The target was an HTH arsR-type domain-containing protein from bacteria.

Target sequence: MKERDFKKLTNLFKALADENRLTMLSYICQCQTKGSRANVGSLASCCDIDFSVVSRHLSKLKSAGVLRAQKEGKEVFYNLEGKEIAKQLRALADFIEKANCC

Starting nanobody, numbered sequentially along the chain: EVQLVESGGGVVQPGGSLRLSCAASGSTFSISNMAWYRQAPGKQRELVALITKSRRINSADSVKGRFTISRVNAKDTVYLQMNSLRPEDTALYYCYMIVQIGLIFYDYWGQGTLVTVSS

This is the structural model for those sequences.
């Protein structure tokens, strides 16, 4: 793993270090599995999250590369960058195991 | 299995009032978020109001000050009090319930109750 990889992981962990953002991520993941899509309204309905802060949470997840936004007409839909996140997490796990740190 | 049964729809004159009720079956109502959606002919379904398990409330701008969502957990029932009704409120109104159990979300829709506002 390179220094840039740790920087990406740090940003990922900062974005995920919030119970509300993890709940939103779980909901978005299930939407993708079901072939449905998440927007601000559905996130406000799914989750006990203050409606006024939903957009701020989405912005933090998007800035960290956790979510991708897709505009269709007047609606914005959010998708999880699941393969990229999983790749980063697996790379860290492999590094720890190969380094024999434990 | 959760079932949602709406009631209270009907025909009313402009300026009138209606109270919608939605009774939920099953044991998860108290930990669920509840909402009312509506769909007018030729329109997309839209969120009208929601009330979370912690009783946080959000309403569409078009109904603020006129519609009030509430819940009575002892009755497994969510309500929508609709005042100062307008013809543009005419729609099929749907009860919606969503609950998180562990990491999994389960959601349920009612069959809808028709509200018609006409002179």
């Amino acid at each position: 793993m390179k220094e840039r990889d740790f920087k990406k992981l740090t940003n990922l962990f900062k974005a995920l270090a919030d119970e509300n953002r993890l709940t939103m991520l779980s909901y978005i993941c299930q939407c993708q599995t079901k072939g449905s899509r998440a927007n601000v309204g559905s996130l406000a309905s799914c989750c006990d999250i203050d409606f006024s802060v939903v957009s701020r949470h989405l912005s933090k997840l998007k800035s960290a590369g956790v979510l991708r936004a897709q505009k269709e007409g007047k609606e914005v839909f959010y998708n999880l960058e699941g393969k990229e996140i999983a790749k980063q997490l697996r790379a860290l796990a492999d590094f720890i195991e190969k380094a024999n740190c434990c | 299995e959760v079932q949602l049964v709406e009631s209270g729809g009907g025909v009313v004159q402009p300026g009138g009032s209606l109270r919608l009720s939605c009774a939920a079956s099953g044991s998860t109502f108290s930990i669920s978020n509840m909402a009312w959606y509506r769909q007018a002919p030729g329109k997309q379904r839209e969120l009208v109001a929601l009330i979370t398990k912690s009783r946080r409330i959000n309403s569409a701008d078009s109904v603020k000050g006129r519609f009030t969502i509430s819940r009575v957990n002892a009755k497994d029932t969510v309500y929508l009090q609709m005042n100062s009704l307008r013809p543009e409120d005419t729609a099929l109104y749907y009860c919606y319930m969503i609950v998180q159990i562990g990491l999994i979300f389960y959601d349920y829709w009612g069959q809808g109750t028709l509200v018609t506002v006409s002179s």

All structures here were computed rather than measured, so every effect on binding is a prediction.

## Design 1: Q100W+L103V

The takeaway for Q100W+L103V was that predicted binding improved. In the binder's CDR3, Q100 had only grazed target T23. Tryptophan lay against target T23, S26 and Y27 and hydrogen-bonded to the backbone of C46, a plausible use of its broad ring and NH donor. V103 kept its backbone hydrogen bond to target S26 and added one to Q30, while binder F105 traded target C46 for K34. Neither mutation could be credited alone, and both entered the template, the best design so far.

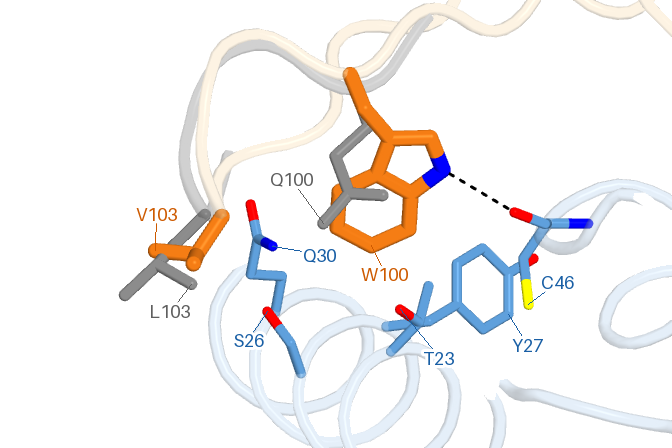
Q100W+L103V beside target T23, S26, Y27, Q30 and C46, with old side chains gray, new ones orange and target residues blue. The close-ups each come from a single predicted structure, whose polar contacts are dashed; the description keeps to bonds found in a majority of the models.

## Design 2: I98L

With I98L, modelled binding held steady. This CDR3 residue stayed against target Y27 and exchanged S45 for C46. The site apparently accepted either branching of a medium-sized aliphatic side chain. The template kept I98.

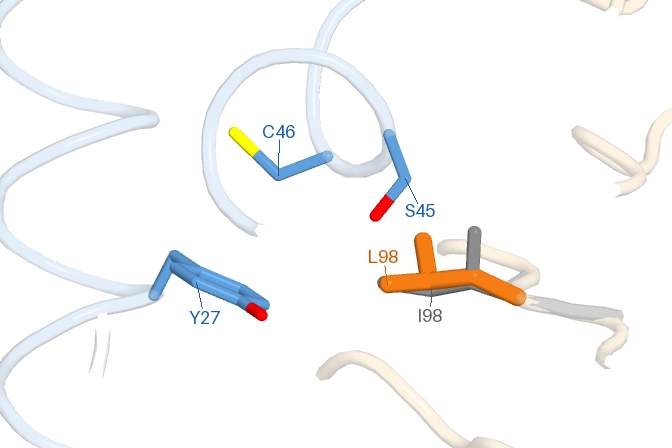
I98L with target Y27, S45 and C46.

## Design 3: L50A+I104W

Making L50A+I104W raised predicted binding. In CDR2, L50 had rested on target A44 and S45, whereas alanine touched only S45. Binder N58 now reached target A44 and hydrogen-bonded to the backbones of A44 and I49, although binder N33 lost its bond to target S45. In CDR3, W104 met target Q30 as isoleucine had. The smaller residue at 50 may have made room for N58, but the two mutations were not separated. Both were carried forward.

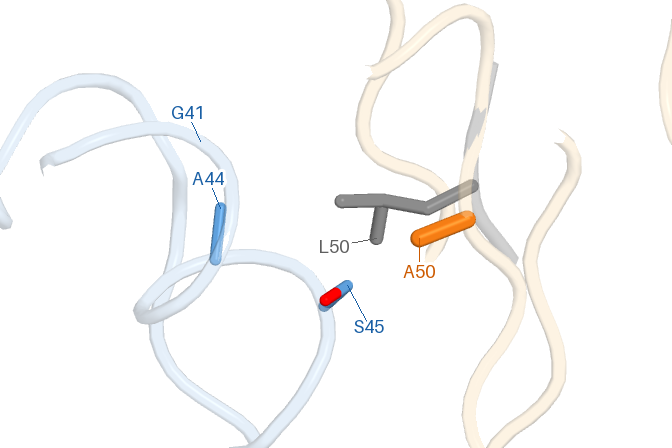
L50A with target G41, A44 and S45.

## Design 4: D107W

Under D107W, computed affinity went down. The CDR3 aspartate had formed a salt bridge with target K34, and tryptophan instead spread across target Y27, Q30, C31 and K34. A few contacts appeared elsewhere, but binder R56 lost its salt bridge to target D50, binder N58 its bond to target A44, and binder W100 its contact with target S26. The added surface apparently did not repay the lost charge pairs and disturbed fit. D107 stayed.

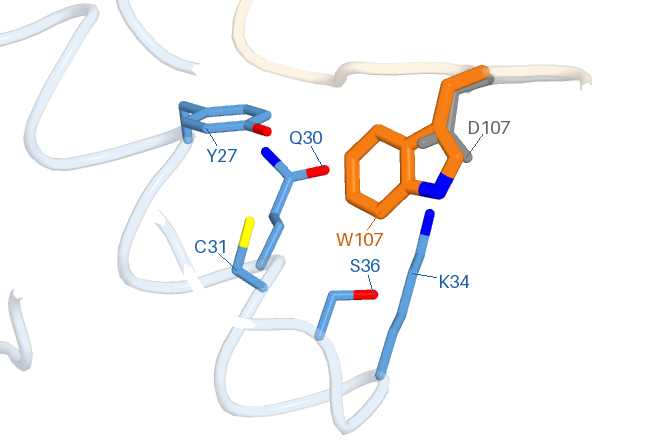
D107W with target Y27, Q30, C31, K34 and S36.

## Design 5: S59Q+D107G

The S59Q+D107G change hurt predicted binding. S59 in CDR2 had brushed target F51, while glutamine found no stable partner. Glycine at 107 gave up the salt bridge to target K34 and offered nothing in return. Removing the acid was a possible cause, as with D107W, though S59Q could have contributed. Neither mutation was kept.

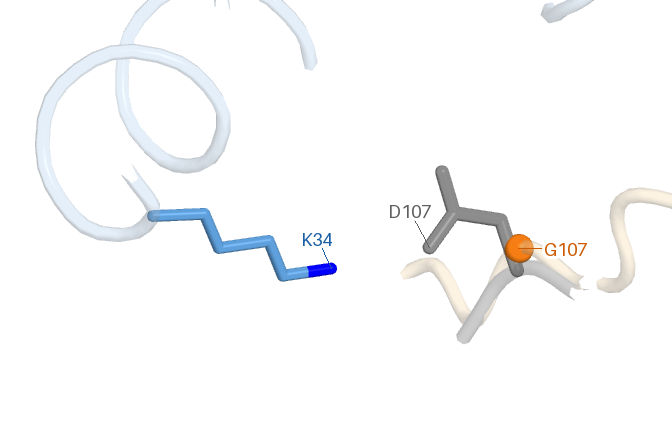
D107G with target K34.

## Design 6: I98F+W100F

For I98F+W100F, the result was a sharp fall in predicted binding. In the template, these CDR3 residues both contacted target Y27 and C46, with W100 also covering T23 and S26. The mutant could not be placed reliably on the target, so its contacts were unknown. Phenylalanine might have crowded position 98, and at 100 it lacked tryptophan's reach and hydrogen-bond donor. The template stood.

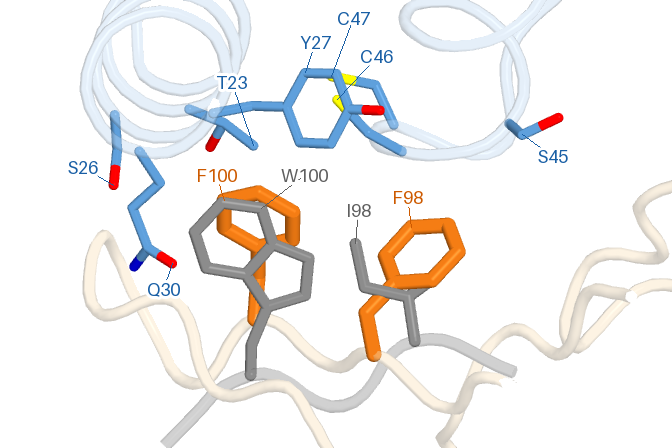
I98F+W100F with target T23, S26, Y27, Q30, S45, C46 and C47.

## Design 7: F105Y

When F105Y was tried, modelled binding rose. The CDR3 ring remained against target Y27, Q30 and K34 but left C31. The residue kept its backbone hydrogen bond to target Q30 and gained another to K34. Because the new bond came from the backbone, the hydroxyl may have helped indirectly, perhaps by settling the ring among these partly polar neighbors. Y105 joined the template.

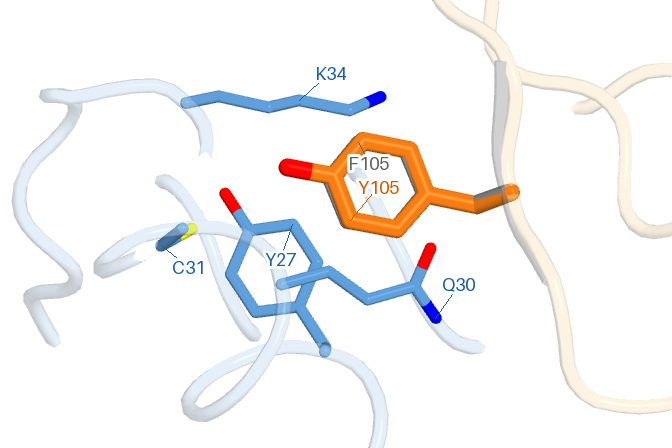
F105Y with target Y27, Q30, C31 and K34.

## Design 8: S59G+Y96R

Introducing S59G+Y96R lowered predicted binding. Glycine lost the light contact that binder S59 had with target F51. At the base of CDR3, Y96 had skimmed target S45, and arginine instead hydrogen-bonded to target Y27. Meanwhile binder I98 came away from Y27, and binder N58 lost its bond to the backbone of target I49. The new bond seemed a poor exchange for established contacts, though either mutation could have been responsible. Both were dropped.

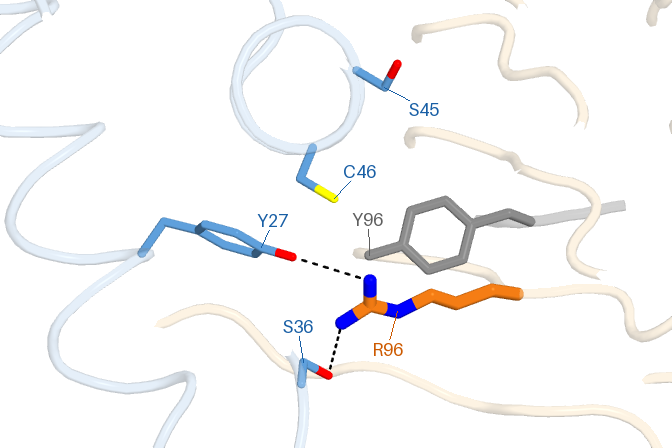
Y96R with target Y27, S36, S45 and C46.

## Design 9: Y106F

Under Y106F, expected affinity was about the same. With or without its hydroxyl, this CDR3 ring made only glancing contact with target K34, which suggested that the hydroxyl did little at the interface. Y106 remained.

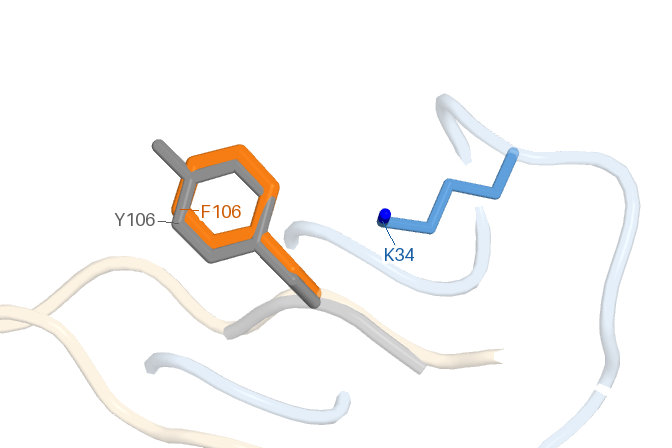
Y106F with target K34.

## Design 10: N58L

The N58L change weakened predicted binding. The CDR2 asparagine had hydrogen-bonded to the backbones of target A44, I49 and F51 while nestling against A44, D50 and F51. Leucine, similar in size but without the amide, retained only contact with F51. Binder R56 also lost its salt bridge to target D50, and new contacts from binder T52 and K53 did not compensate. This stretch of target backbone appeared to need a polar partner, and N58 was retained.

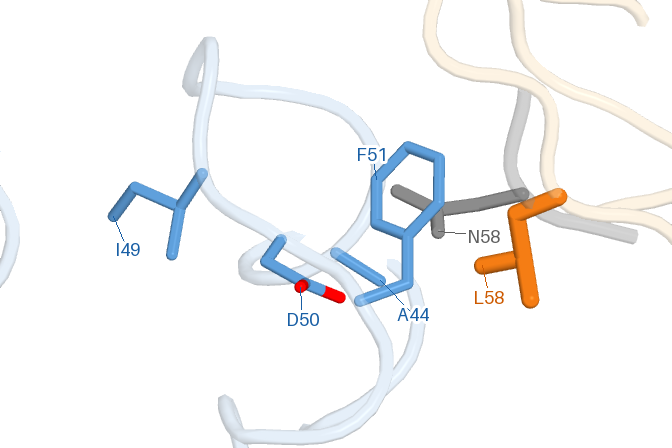
N58L with target A44, I49, D50 and F51.

## Design 11: W100L

The verdict on W100L was a large loss of predicted binding. Leucine reached only target T23, giving up S26, Y27 and the hydrogen bond to C46. Binder Y105 also lost its packing against target Q30, and binder N58 lost its bonds to target A44 and I49. Hydrophobicity alone was evidently insufficient, and the indole probably helped seat the whole binder. The template kept W100.

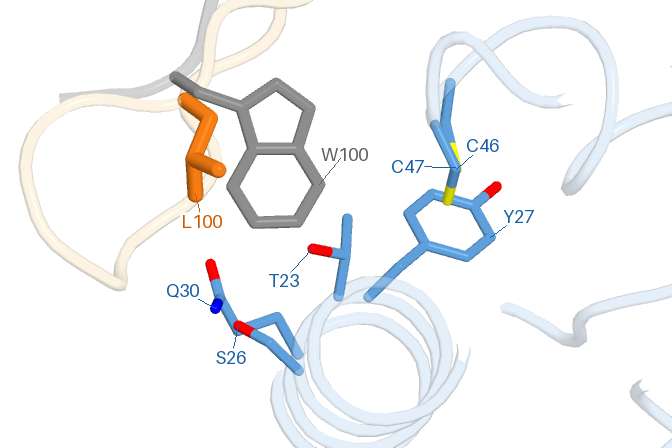
W100L with target T23, S26, Y27, Q30, C46 and C47.

## Design 12: T52M

With T52M, binding rose in the model. The CDR2 threonine had touched and hydrogen-bonded to target D48. Methionine gave up that bond but extended across target S45, C47 and D48, its long, flexible side chain probably following the junction of helix and loop more closely. The gain came despite loss of the salt bridge between binder D107 and target K34, so that pair was not indispensable. M52 entered the template.

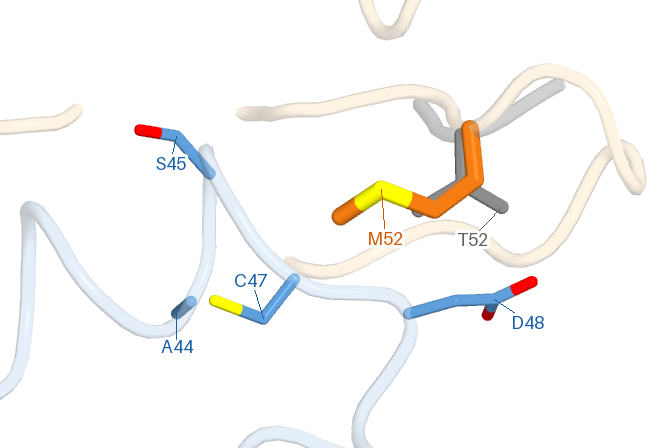
T52M with target A44, S45, C47 and D48.

## Design 13: N58R

Making N58R sent predicted binding steeply down. Like leucine, arginine kept only contact with target F51 and lost the backbone bonds to A44, I49 and F51. Binder M52 slipped off target C47 and binder R56 lost target D50, although binder D107 regained target K34. Arginine can donate hydrogen bonds, but it was probably too long for this site and lacked asparagine's acceptor oxygen. It was not adopted.

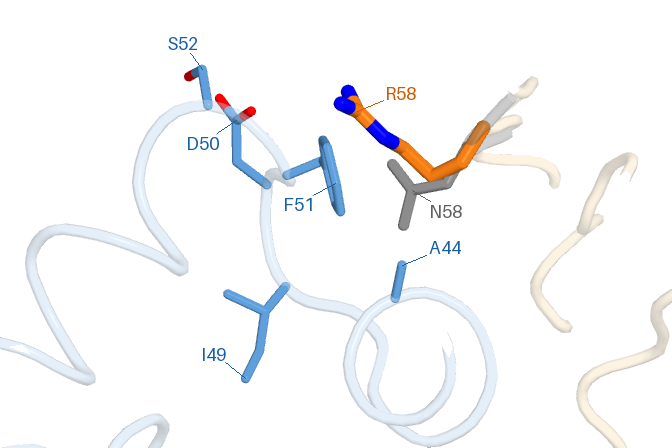
N58R with target A44, I49, D50, F51 and S52.

## Design 14: R56Y+W100E

Under R56Y+W100E, computed affinity fell sharply. R56 in CDR2 had formed salt bridges with target D48 and D50, which tyrosine could not reproduce. Glutamate at 100 replaced the large ring that had covered target T23, S26 and Y27 with a negative charge. No dependable bound arrangement emerged, so the damage could not be divided between the mutations, though W100L had already shown how sensitive position 100 was. The template was unchanged.

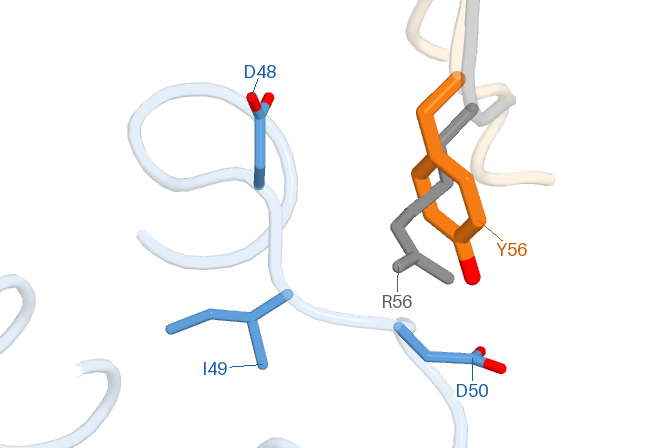
R56Y with target D48, I49 and D50.

## Design 15: Y106R

The Y106R change was essentially neutral for predicted binding. Arginine only grazed target K34, as tyrosine had, and the salt bridge from binder D107 to K34 returned without a clear benefit. Tolerance of both phenylalanine and arginine suggested that position 106 lay at the margin of the interface. The template kept tyrosine.

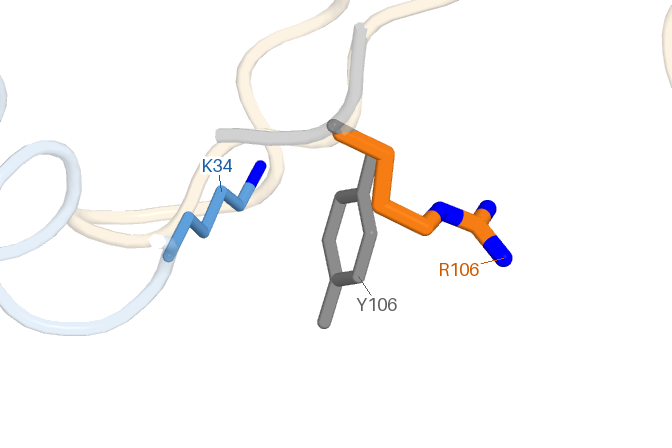
Y106R with target K34.

## Design 16: N58R+S59Y

The outcome for N58R+S59Y was poorer predicted binding. R58 again lost the backbone bonds and touched only target F51, while Y59 made no lasting contact. As before, binder M52 lost target C47, binder R56 lost target D50, and binder D107 recovered target K34. The decline was smaller than with N58R alone, a difference the contacts did not explain. Neither mutation was carried forward.

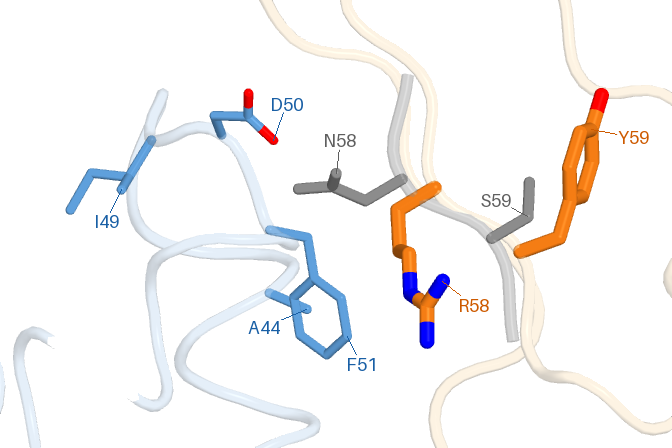
N58R+S59Y with target A44, I49, D50 and F51.

## Design 17: S54T

When S54T was tried, modelled binding held about level. Threonine preserved this CDR2 position's hydrogen bond to target D48 and added some packing against it. The shared hydroxyl seemed to be the useful feature, with little to gain from an extra methyl group. S54 stayed.

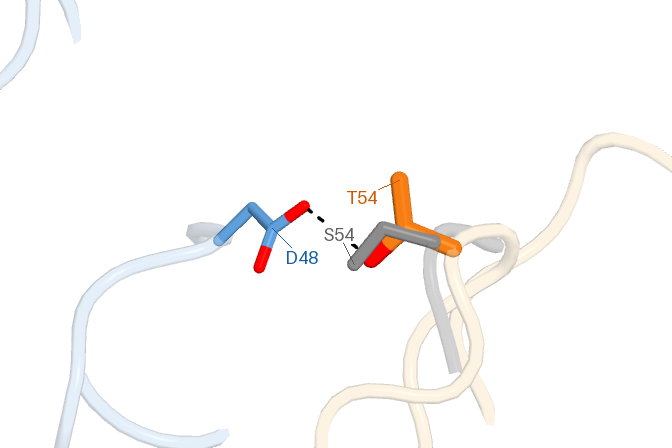
S54T with target D48.

## Design 18: N33M

Putting N33M into the binder reduced predicted binding. The CDR1 asparagine had hydrogen-bonded to the backbone of target C46. Methionine instead lay against target C47 and D48, and binder D107 regained target K34. Since binder M52 already covered C47 and D48, the mutation may have traded a useful polar bond for redundant packing. N33 was kept.

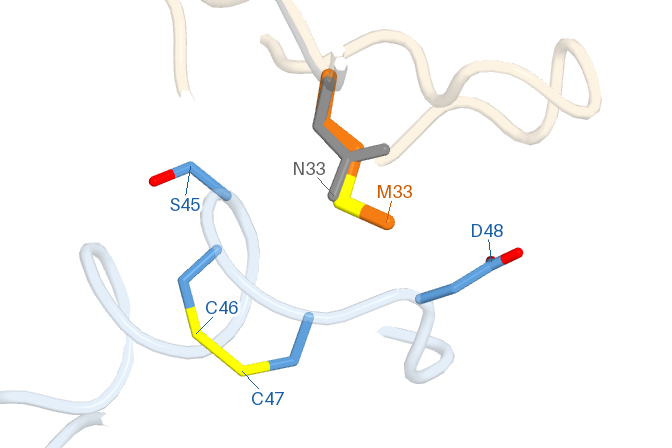
N33M with target S45, C46, C47 and D48.

## The best design and what the target favors

The best design was Design 12, which carried L50A, T52M, Q100W, L103V, I104W and F105Y. Its predicted binding was far better than that of the starting nanobody, and its interface was modelled with confidence.

Its sequence: EVQLVESGGGVVQPGGSLRLSCAASGSTFSISNMAWYRQAPGKQRELVAAIMKSRRINSADSVKGRFTISRVNAKDTVYLQMNSLRPEDTALYYCYMIVWIGVWYYDYWGQGTLVTVSS

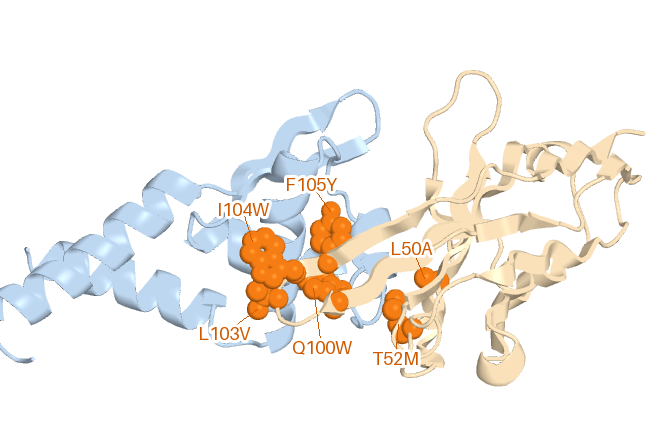
The whole final complex, with the target pale blue, the binder pale orange and side chains that differ from the start as orange spheres.

Against the target helix bearing T23, S26, Y27, Q30 and K34, the predictions favored broad aromatic groups in CDR3 supported by backbone hydrogen bonds. Binder position 100 did best with tryptophan, which both covered the helix and bonded to target C46. Position 105 preferred tyrosine to phenylalanine, and 98 accepted isoleucine or leucine. V103 and W104 both met target Q30, but each had arrived with another mutation, leaving its individual value uncertain.

Along target A44 to F51, the predictions favored compact polar groups facing the backbone, above all binder N58 and also N33. The target's acidic D48 and D50 were matched by binder R56, with a serine or threonine hydroxyl at 54 for D48. Methionine suited binder position 52, and alanine at 50 was part of a successful pair. Binder framework residues completed the surface, Y37 meeting target S45 and L47 meeting target G41 and A44.

The models argued against shrinking W100, exchanging either asparagine for a hydrophobic residue, or lengthening N58 to arginine. They also favored keeping D107, even though its salt bridge came and went, while position 106 offered room for variation. Extra contact was generally a poor bargain when it displaced the hydrogen bonds to the target's backbone.